# Recognition of a response regulator by a helical minibinder

The target is a response regulator transcription factor from Desulfosarcina, and the sequence used may represent just one of its domains.

Target sequence: MKSILIVDDDANAREALRRTLERAGYTVLQACDGNEAIEWFNNHHPDLVIMDLFMPEKEGLETIFDLKREHKDIKIIAISGGWKVGSQNYLEAALELGADDYIAKPFNSETLMTTINKALSASVS

The binder is a minibinder of 81 residues.

Starting design: SLAMMVQLVRTLIRILGYVEEDNPRLVRFIAKGFHEVARASPREGRALRRLIVRGLRDARRDPRKPAAARYFKLLLRLVDQ

Co-folded model of the target and the binder:
């Protein structure tokens, strides 16, 4: 069974995502911020992390960087919505910091599952 | 919003001091964000530039991180364009 850690400070968004992922057969772990996400790695090793970048004080980008430095093989999908201003997409910064892919909000379950499957299958070939 | 952009760029500048490998794409991404902030608020742009200068000075003092000094030099050059 593959496990997924959801990191998002919005409890309603986390719960909706949890239900979708559990229905798809994943074990779901939850964190409300980057510090809690890092603490999960003390006792557990999720197969994939879904990281919301829009959290107060930019913890999403920093958490991606820290997790990838300490756990080089962890797969990370960054998500965010409504934060693009001007000409830059800060989801691209997440890729430079080590995220394996990103999803812009809003998204449907098909896009979510396709992105997750792609990230998880990259380590098997 | 401007406040969100400032915080994101500031976070990336701080992270740049810990990057161990050359990443000129990240440096260019930061420079572009700097220019968007500076156009919207010269005061915030000046504050971010001071952080970059401080990062360069700190990187030069750490012999274990020669790449960080190169990053901050390139970044400073790009933000001054």
């Amino acid at each position: 069974m593959k496990s997924i850690l959801i990191v998002d400070d919005d409890a309603n968004a986390r719960e909706a995502l949890r239900r979708t992922l559990e229905r798809a057969g994943y074990t779901v772990l939850q964190a409300c911020d980057g510090n809690e996400a890092i603490e999960w790695f003390n006792n557990h090793h999720p197969d994939l992390v879904i990281m919301d970048l829009f959290m107060p004080e930019k913890e999403g980008l920093e958490t991606i960087f820290d997790l990838k430095r300490e756990h080089k093989d962890i797969k990370i999908i960054a998500i965010s919505g409504g934060w693009k201003v001007g000409s830059q997409n800060y989801l691209e910064a997440a890729l430079e910091l080590g995220a394996d892919d990103y999803i812009a909000k809003p998204f449907n379950s098909e896009t979510l599952m396709t992105t997750i499957n792609k990230a998880l299958s990259a380590s098997v070939s | 919003s401007l406040a969100m952009m400032v915080q994101l760029v500031r976070t990336l500048i701080r992270i740049l001091g810990y990057v161990e490998e050359d990443n000129p794409r990240l440096v260019r991404f930061i420079a572009k964000g700097f220019h968007e902030v500076a156009r919207a608020s010269p005061r915030e742009g000046r504050a971010l530039r001071r952080l970059i200068v401080r990062g360069l000075r700190d990187a030069r003092r750490d012999p274990r991180k020669p790449a960080a000094a190169r990053y901050f030099k390139l970044l400073l050059r790009l933000v001054d364009q």

The site is mainly helical. One stretch of the target supplies L61, E62, F65 and R69, another supplies N89, Y90, E92, A93, E96 and L97, and nearby loops contribute F54, E59, V85 and G86. The binder meets this surface with its first two helices.

All structures and outcomes here are computed, so the effects are plausible predictions that no measurement has verified. Each variant is built on, and compared with, the working design, meaning the highest-ranked sequence up to that point. Mutated positions always belong to the binder.

## 1. Position 18

Mutating Y to W at position 18 is predicted to be neutral. Both side chains, in helix 1, lie against target F65. Either ring system offers a flat face to the phenyl group, and the larger indole finds no additional partner. The starting sequence remains the working design.

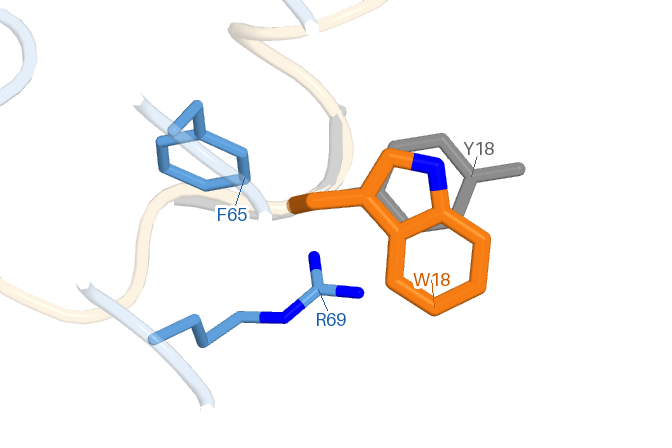
Y to W at position 18 beside target F65 and R69, with the old side chain in gray, the new one in orange and target residues in blue. Here and below, any dashes link polar atoms that lie close in one sampled model; the discussion ignores those that don't recur across predictions.

## 2. Position 8

With L to F at position 8, the rank is essentially unchanged. The leucine, in helix 1, rests on target Y90, while the phenylalanine also reaches L53, F54 and L61. Binder M4, L12 and E36 gain contacts too. A wider footprint evidently need not improve a design, and the mutation is not kept.

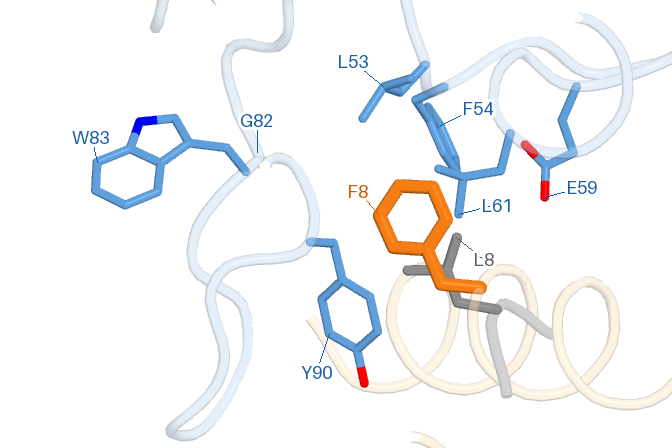
L to F at position 8, with target L53, F54, L61 and Y90 among the residues drawn.

## 3. Position 5

The mutation M to N at position 5 ranks far higher. The methionine, near the start of helix 1, makes a nonpolar contact with target V85, whereas the asparagine hydrogen-bonds to target N89.

The binder also shifts. Its M4 gains side-chain contact and a backbone hydrogen bond with target Y90, and its L8 reaches N89, while its L12 leaves Y90 and its F29 leaves Q88. Paired amides demand a particular geometry, so the benefit may come from the new seating as well as the bond itself. This becomes the working design.

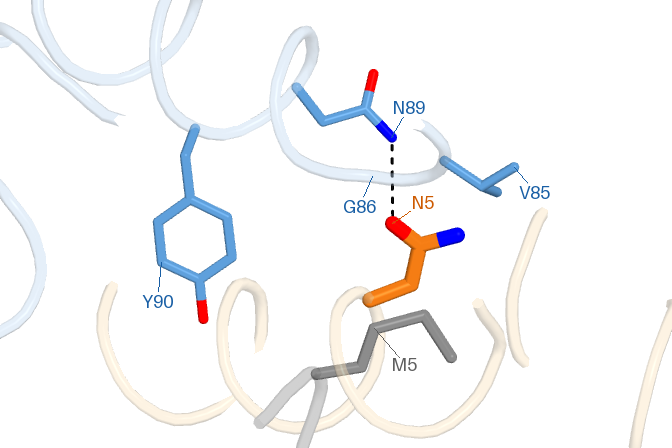
M to N at position 5, near target V85, G86, N89 and Y90.

## 4. Position 26

Changing L to F at position 26 is predicted to be strongly deleterious. The leucine, in helix 2, meets target L97, but with phenylalanine the binder cannot be placed reliably. A rigid ring may be too bulky for this aliphatic contact. Leucine stays.

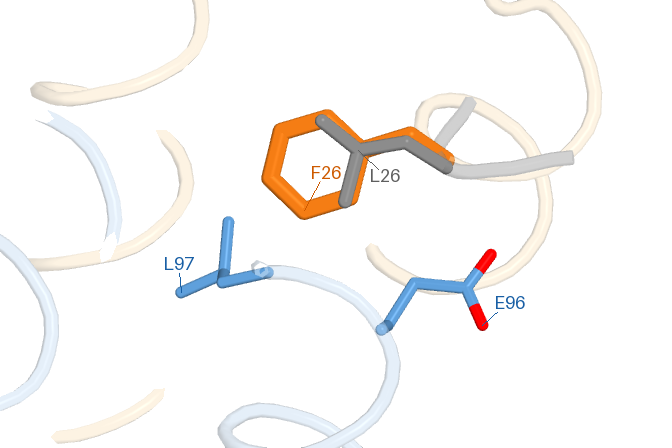
L to F at position 26, near target E96 and L97.

## 5. Position 18 again

A variant with Y to I at position 18 ranks lower and is set aside. Isoleucine still touches target F65, so the partner is unchanged. Since tryptophan is tolerated here, the likely preference is for a broad aromatic face over a short, branched chain.

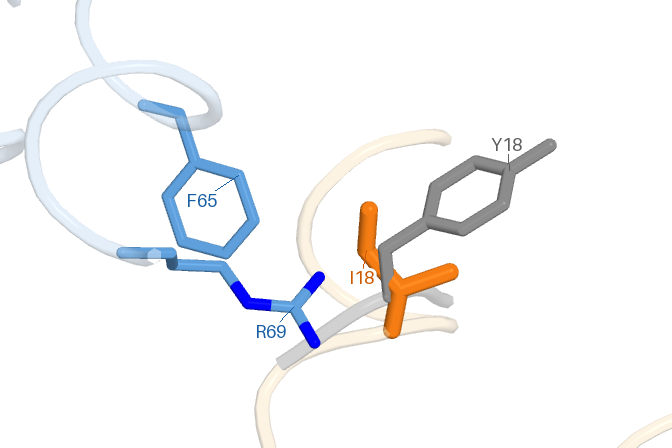
Y to I at position 18, beside target F65 and R69.

## 6. Position 15

The mutation I to V at position 15 underperforms badly in silico. Isoleucine extends from helix 1 to target E62, F65 and L97. Valine, one carbon smaller, retains only F65, and binder T11 also loses contact with target E59. The shorter chain probably leaves the space between the target helices underfilled, and it is not adopted.

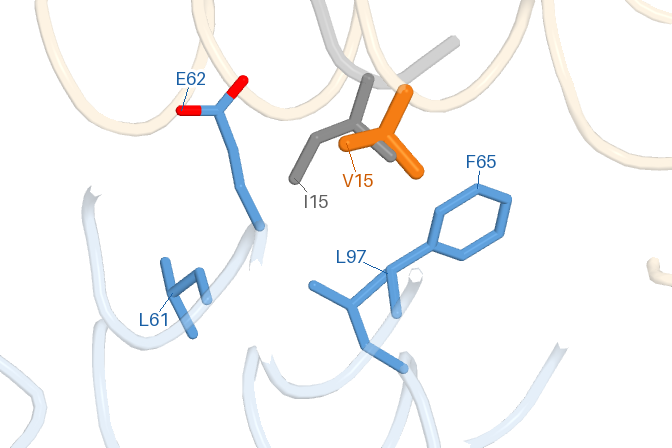
I to V at position 15, among target L61, E62, F65 and L97.

## 7. Position 33

Replacing G with N at position 33 is predicted to be beneficial. The glycine, in helix 2, has no lasting target contact, and the asparagine only grazes target N89. Meanwhile, binder L12 loses target A93. These contacts do not explain the gain, although replacing a flexible glycine might steady the helix. The mutation joins the working design.

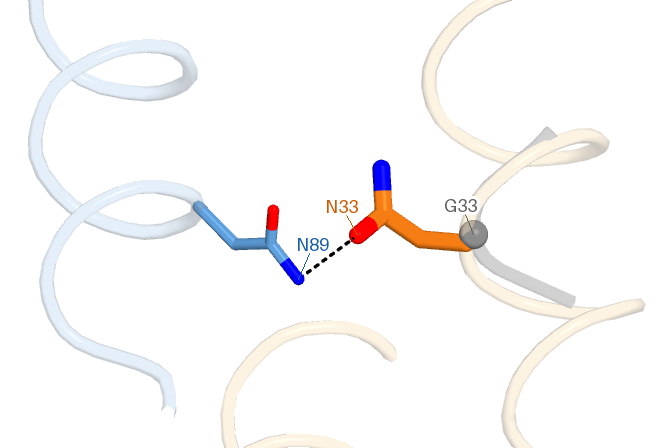
G to N at position 33, near target N89.

## 8. Positions 7, 14, 15 and 29

This variant combines Q to K at position 7, R to E at position 14, I to V at position 15 and F to I at position 29, and it ranks far lower.

Binder K7 trades a hydrogen bond to target E59 for a salt bridge, but E14 puts a negative charge beside target E62, where arginine had paired with it. V15 again keeps only F65. In helix 2, I29 holds target E92 and E96 but loses A93. Charge repulsion and reduced bulk are both plausible causes, though only the valine has proved costly alone. None is retained.

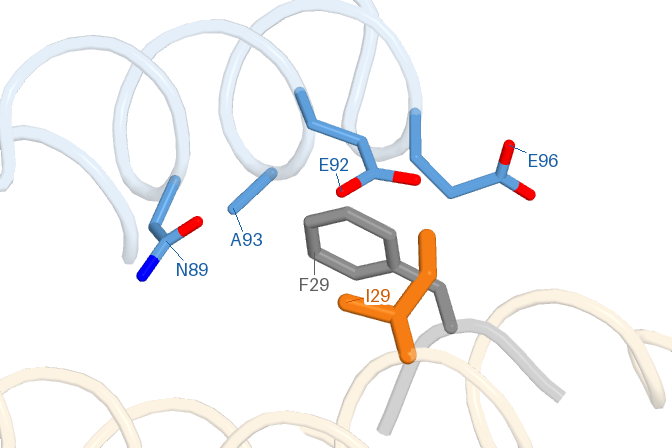
F to I at position 29, near target N89, E92, A93 and E96.

## 9. Position 33 again

With N to D at position 33, the design underperforms in silico. The marginal contact with target N89 disappears. Aspartate is similar in size but charged, and might be unwelcome near a target surface bearing E92 and E96; the contacts alone cannot settle this. Asparagine stays.

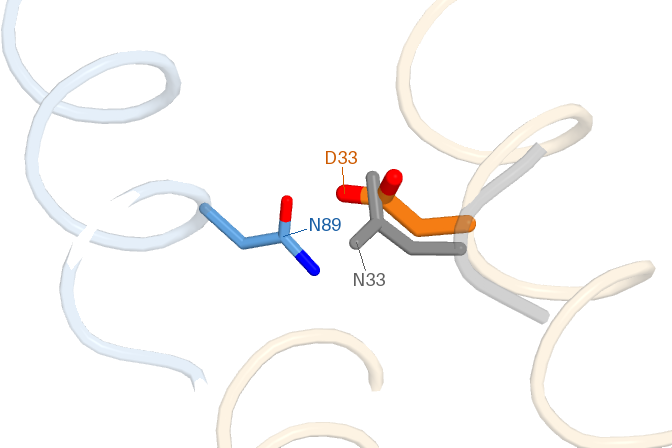
N to D at position 33, near target N89.

## 10. Positions 7, 15, 18 and 71

Together, Q to N at position 7, I to L at position 15, Y to W at position 18 and Y to P at position 71 outperform the working design in silico.

The amide at position 7 switches its hydrogen bond from target E59 to Y90. Binder L15 gives up target L61 but still spans E62, F65 and L97, and W18 keeps F65. Position 71, in helix 4, has no persistent target contact in either form, and binder E21 loses a salt bridge to target K72. The bond to Y90 may help, but no single mutation can be credited. All are carried forward.

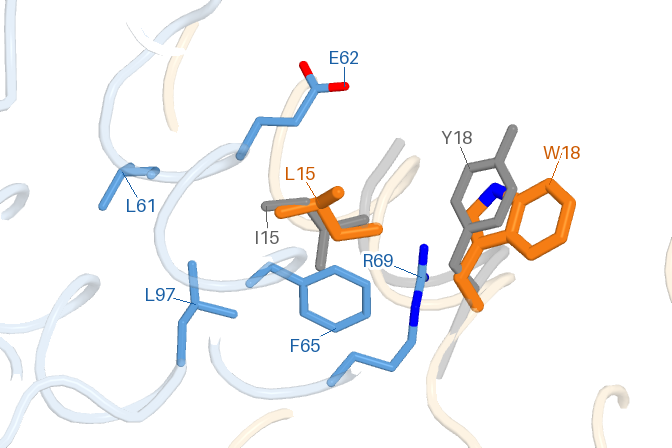
I to L at position 15 and Y to W at position 18, with target L61, E62, F65, R69 and L97.

## 11. Position 25

The mutation R to L at position 25 ranks much lower. Arginine, in helix 2, lies along target E96 and forms a salt bridge with it, whereas leucine hardly reaches it. The acid loses both a neighbouring chain and a countercharge, which probably accounts for the drop. Arginine is kept.

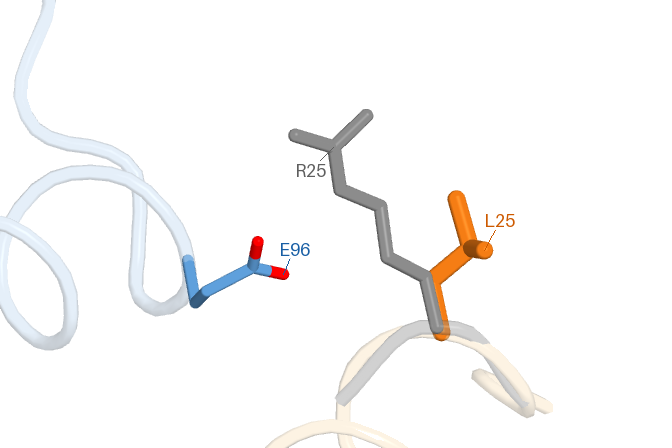
R to L at position 25, opposite target E96.

## 12. Positions 8, 15, 25 and 36

Combining L to F at position 8, L to R at position 15, R to Q at position 25 and E to Q at position 36 is predicted to be highly deleterious. No dependable binding arrangement emerges. Arginine at position 15 would bring charge to target F65 and L97, and glutamine at position 25 cannot form a salt bridge with E96. Either could contribute, and the set is discarded.

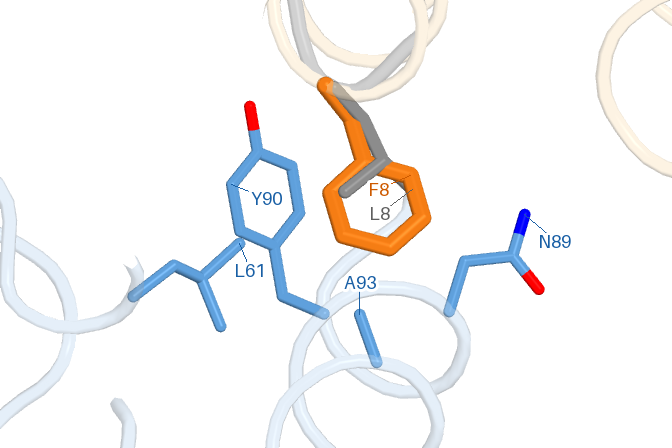
L to F at position 8, overlaid on the earlier design's pose, near target L61, N89, Y90 and A93.

## 13. Positions 4, 5, 8 and 14

A variant carrying M to F at position 4, N to Q at position 5, L to G at position 8 and R to A at position 14 ranks far lower and is dropped. Its placement on the target is uncertain. The original residues engage target F54, G86, N89, Y90 and E62, so much of helix 1's grip is altered at once. Glycine removes the side chain that meets Y90 and alanine removes the charge facing E62, but their effects cannot be separated.

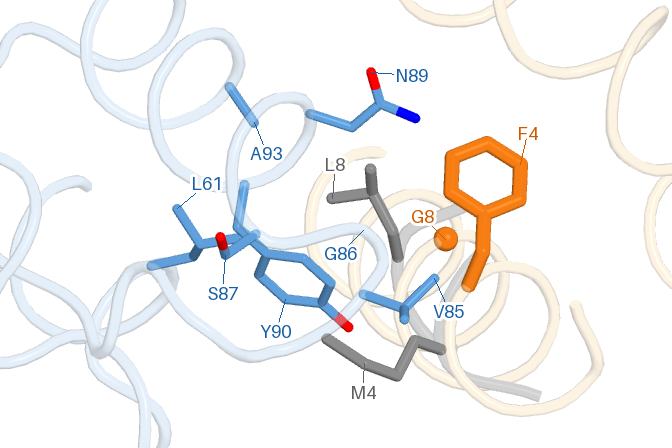
M to F at position 4 and L to G at position 8, overlaid on the earlier design's pose, near target residues including G86, N89 and Y90.

## 14. Positions 5, 8, 26 and 29

The set N to Y at position 5, L to F at position 8, L to M at position 26 and F to L at position 29 underperforms by a wide margin in silico.

Binder Y5 abandons the hydrogen bond to target N89 and leans on V85, as the original methionine did. F8 adds target L61 and A93 but lacks the backbone hydrogen bond to Y90. M26 keeps L97, while L29 exchanges E96 for N89. Binder M4 also loses its side-chain contacts with G86 and Y90. This suggests that the gain from N5 is undone, although the other mutations may share the blame. The working design stands.

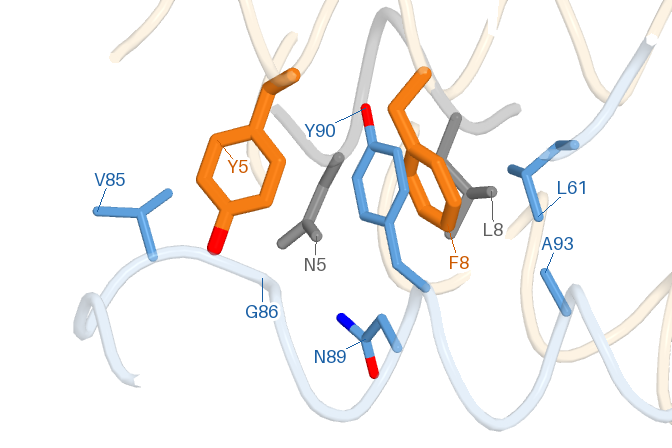
L to F at position 8 and N to Y at position 5, near target residues including V85, N89 and Y90.

## 15. Positions 8, 12, 14 and 19

With L to F at position 8, L to I at position 12, R to Y at position 14 and V to I at position 19, the design ranks much lower. The complex has no well-defined geometry. The replaced residues meet target N89 and Y90, L97, E62 and F65, respectively. Losing the salt bridge to E62 or reshaping the nonpolar face could each matter, and none of the mutations is kept.

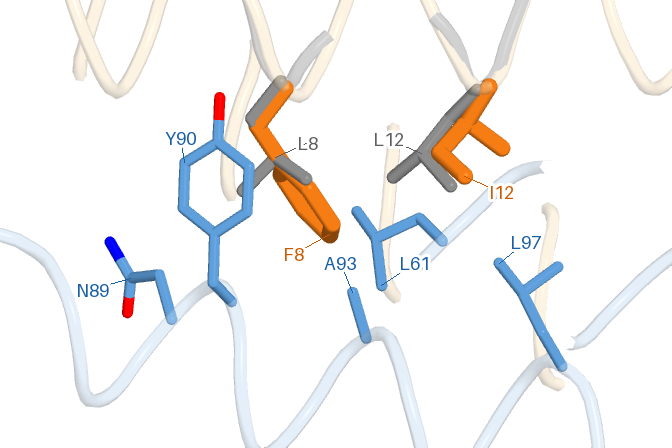
L to F at position 8 and L to I at position 12, overlaid on the earlier design's pose, near target L61, N89, Y90, A93 and L97.

## 16. Positions 15, 20, 36 and 66

The combination of L to I at position 15, E to D at position 20, E to Q at position 36 and P to R at position 66 is predicted to be neutral.

Binder I15 regains target L61, and Q36 hydrogen-bonds to N89. The shorter D20, in a loop, only brushes target R69, and position 66 stays out of steady contact. Binder W18 gains a backbone hydrogen bond with R69 but leaves F65, and M4 leaves F54. Gains and losses may cancel, and the working design is unchanged.

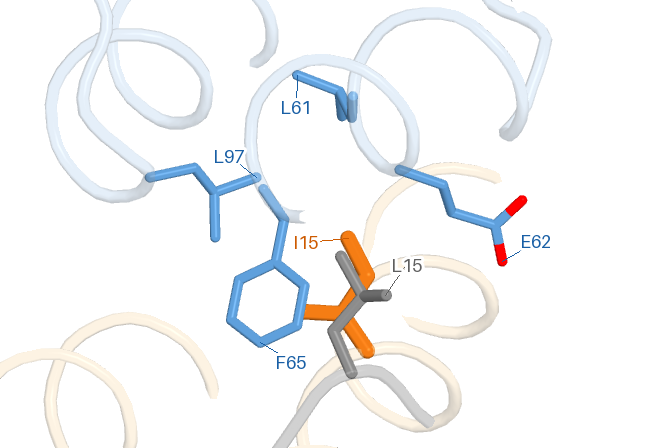
L to I at position 15, among target L61, E62, F65 and L97.

## 17. Positions 7, 8, 11 and 20

Introducing N to D at position 7, L to E at position 8, T to V at position 11 and E to P at position 20 is predicted to be strongly deleterious.

The binder docks differently. D7 loses the hydrogen bond to target Y90, and E8 leaves N89 and Y90 for L97 and a salt bridge with R69. V11, lacking the hydroxyl of threonine, moves from target E59 to A93 and E96, while P20 moves from R69 to V85. Placing acids beside Y90 may help displace the helix. The variant is rejected.

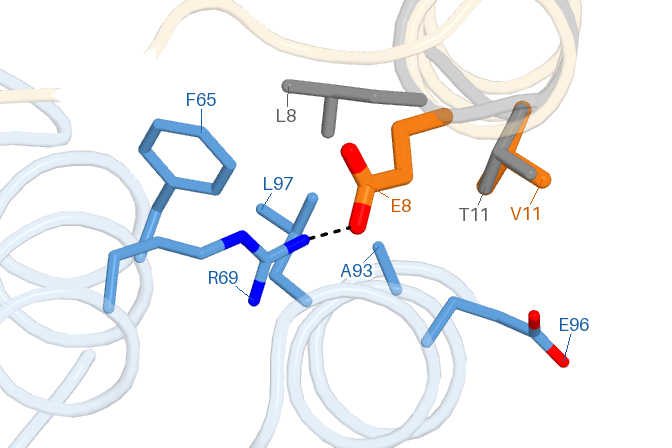
L to E at position 8 and T to V at position 11, with the old binder overlaid on the new pose, near target F65, R69, A93, E96 and L97.

## 18. Position 72

The mutation F to L at position 72 leaves the rank about level. Neither side chain, in helix 4, makes lasting contact with the target, consistent with the lack of effect. Phenylalanine is retained.

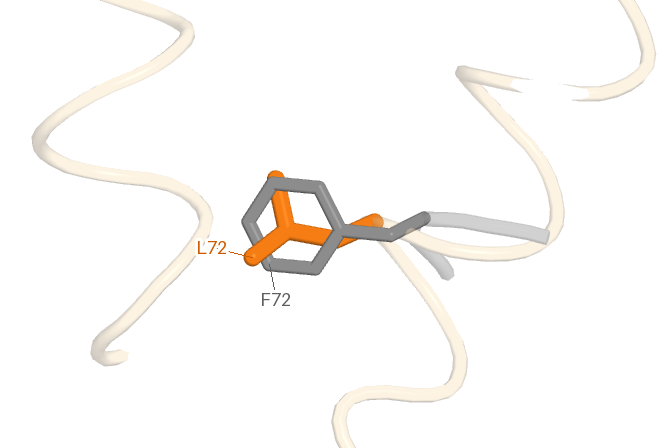
F to L at position 72, with no target residue near enough to draw.

## The final design

Variant 10 is the best overall and ranks far higher than the start, with a confidently predicted interface. Its new residues are N5, N7, L15, W18, N33 and P71.

Final sequence: SLAMNVNLVRTLIRLLGWVEEDNPRLVRFIAKNFHEVARASPREGRALRRLIVRGLRDARRDPRKPAAARPFKLLLRLVDQ

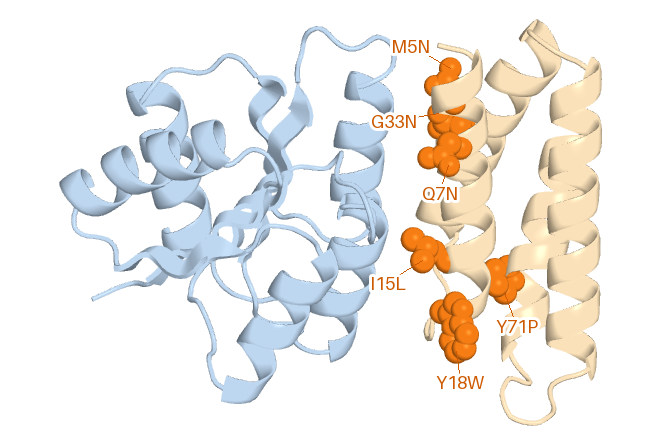
The whole final complex, with the target in pale blue, the binder in pale orange and side chains that differ from the start as orange spheres.

## What the target wants

The predictions favor a binder whose first helix is anchored at target N89 and Y90. Asparagine at position 5 gives the largest gain, and M4, N7 and L8 accompany it in the final interface, though their individual contributions are unresolved.

Around target F65 and L97, the predictions favor closely fitted nonpolar side chains: leucine or isoleucine at position 15, an aromatic residue at position 18 and leucine at position 26. The target's acids are met by binder R25 at E96, R14 at E62 and K32 at E92, with direct support from a single mutation only for R25. At position 33, asparagine is preferred to glycine or aspartate, for unclear reasons.

The mutations to avoid are valine at position 15, isoleucine at position 18, phenylalanine at position 26 and leucine at position 25. Removing R14 or putting glycine or glutamate at position 8 also looks risky, though these appear only in combinations. Extra bulk and extra contacts bring no predicted benefit in themselves.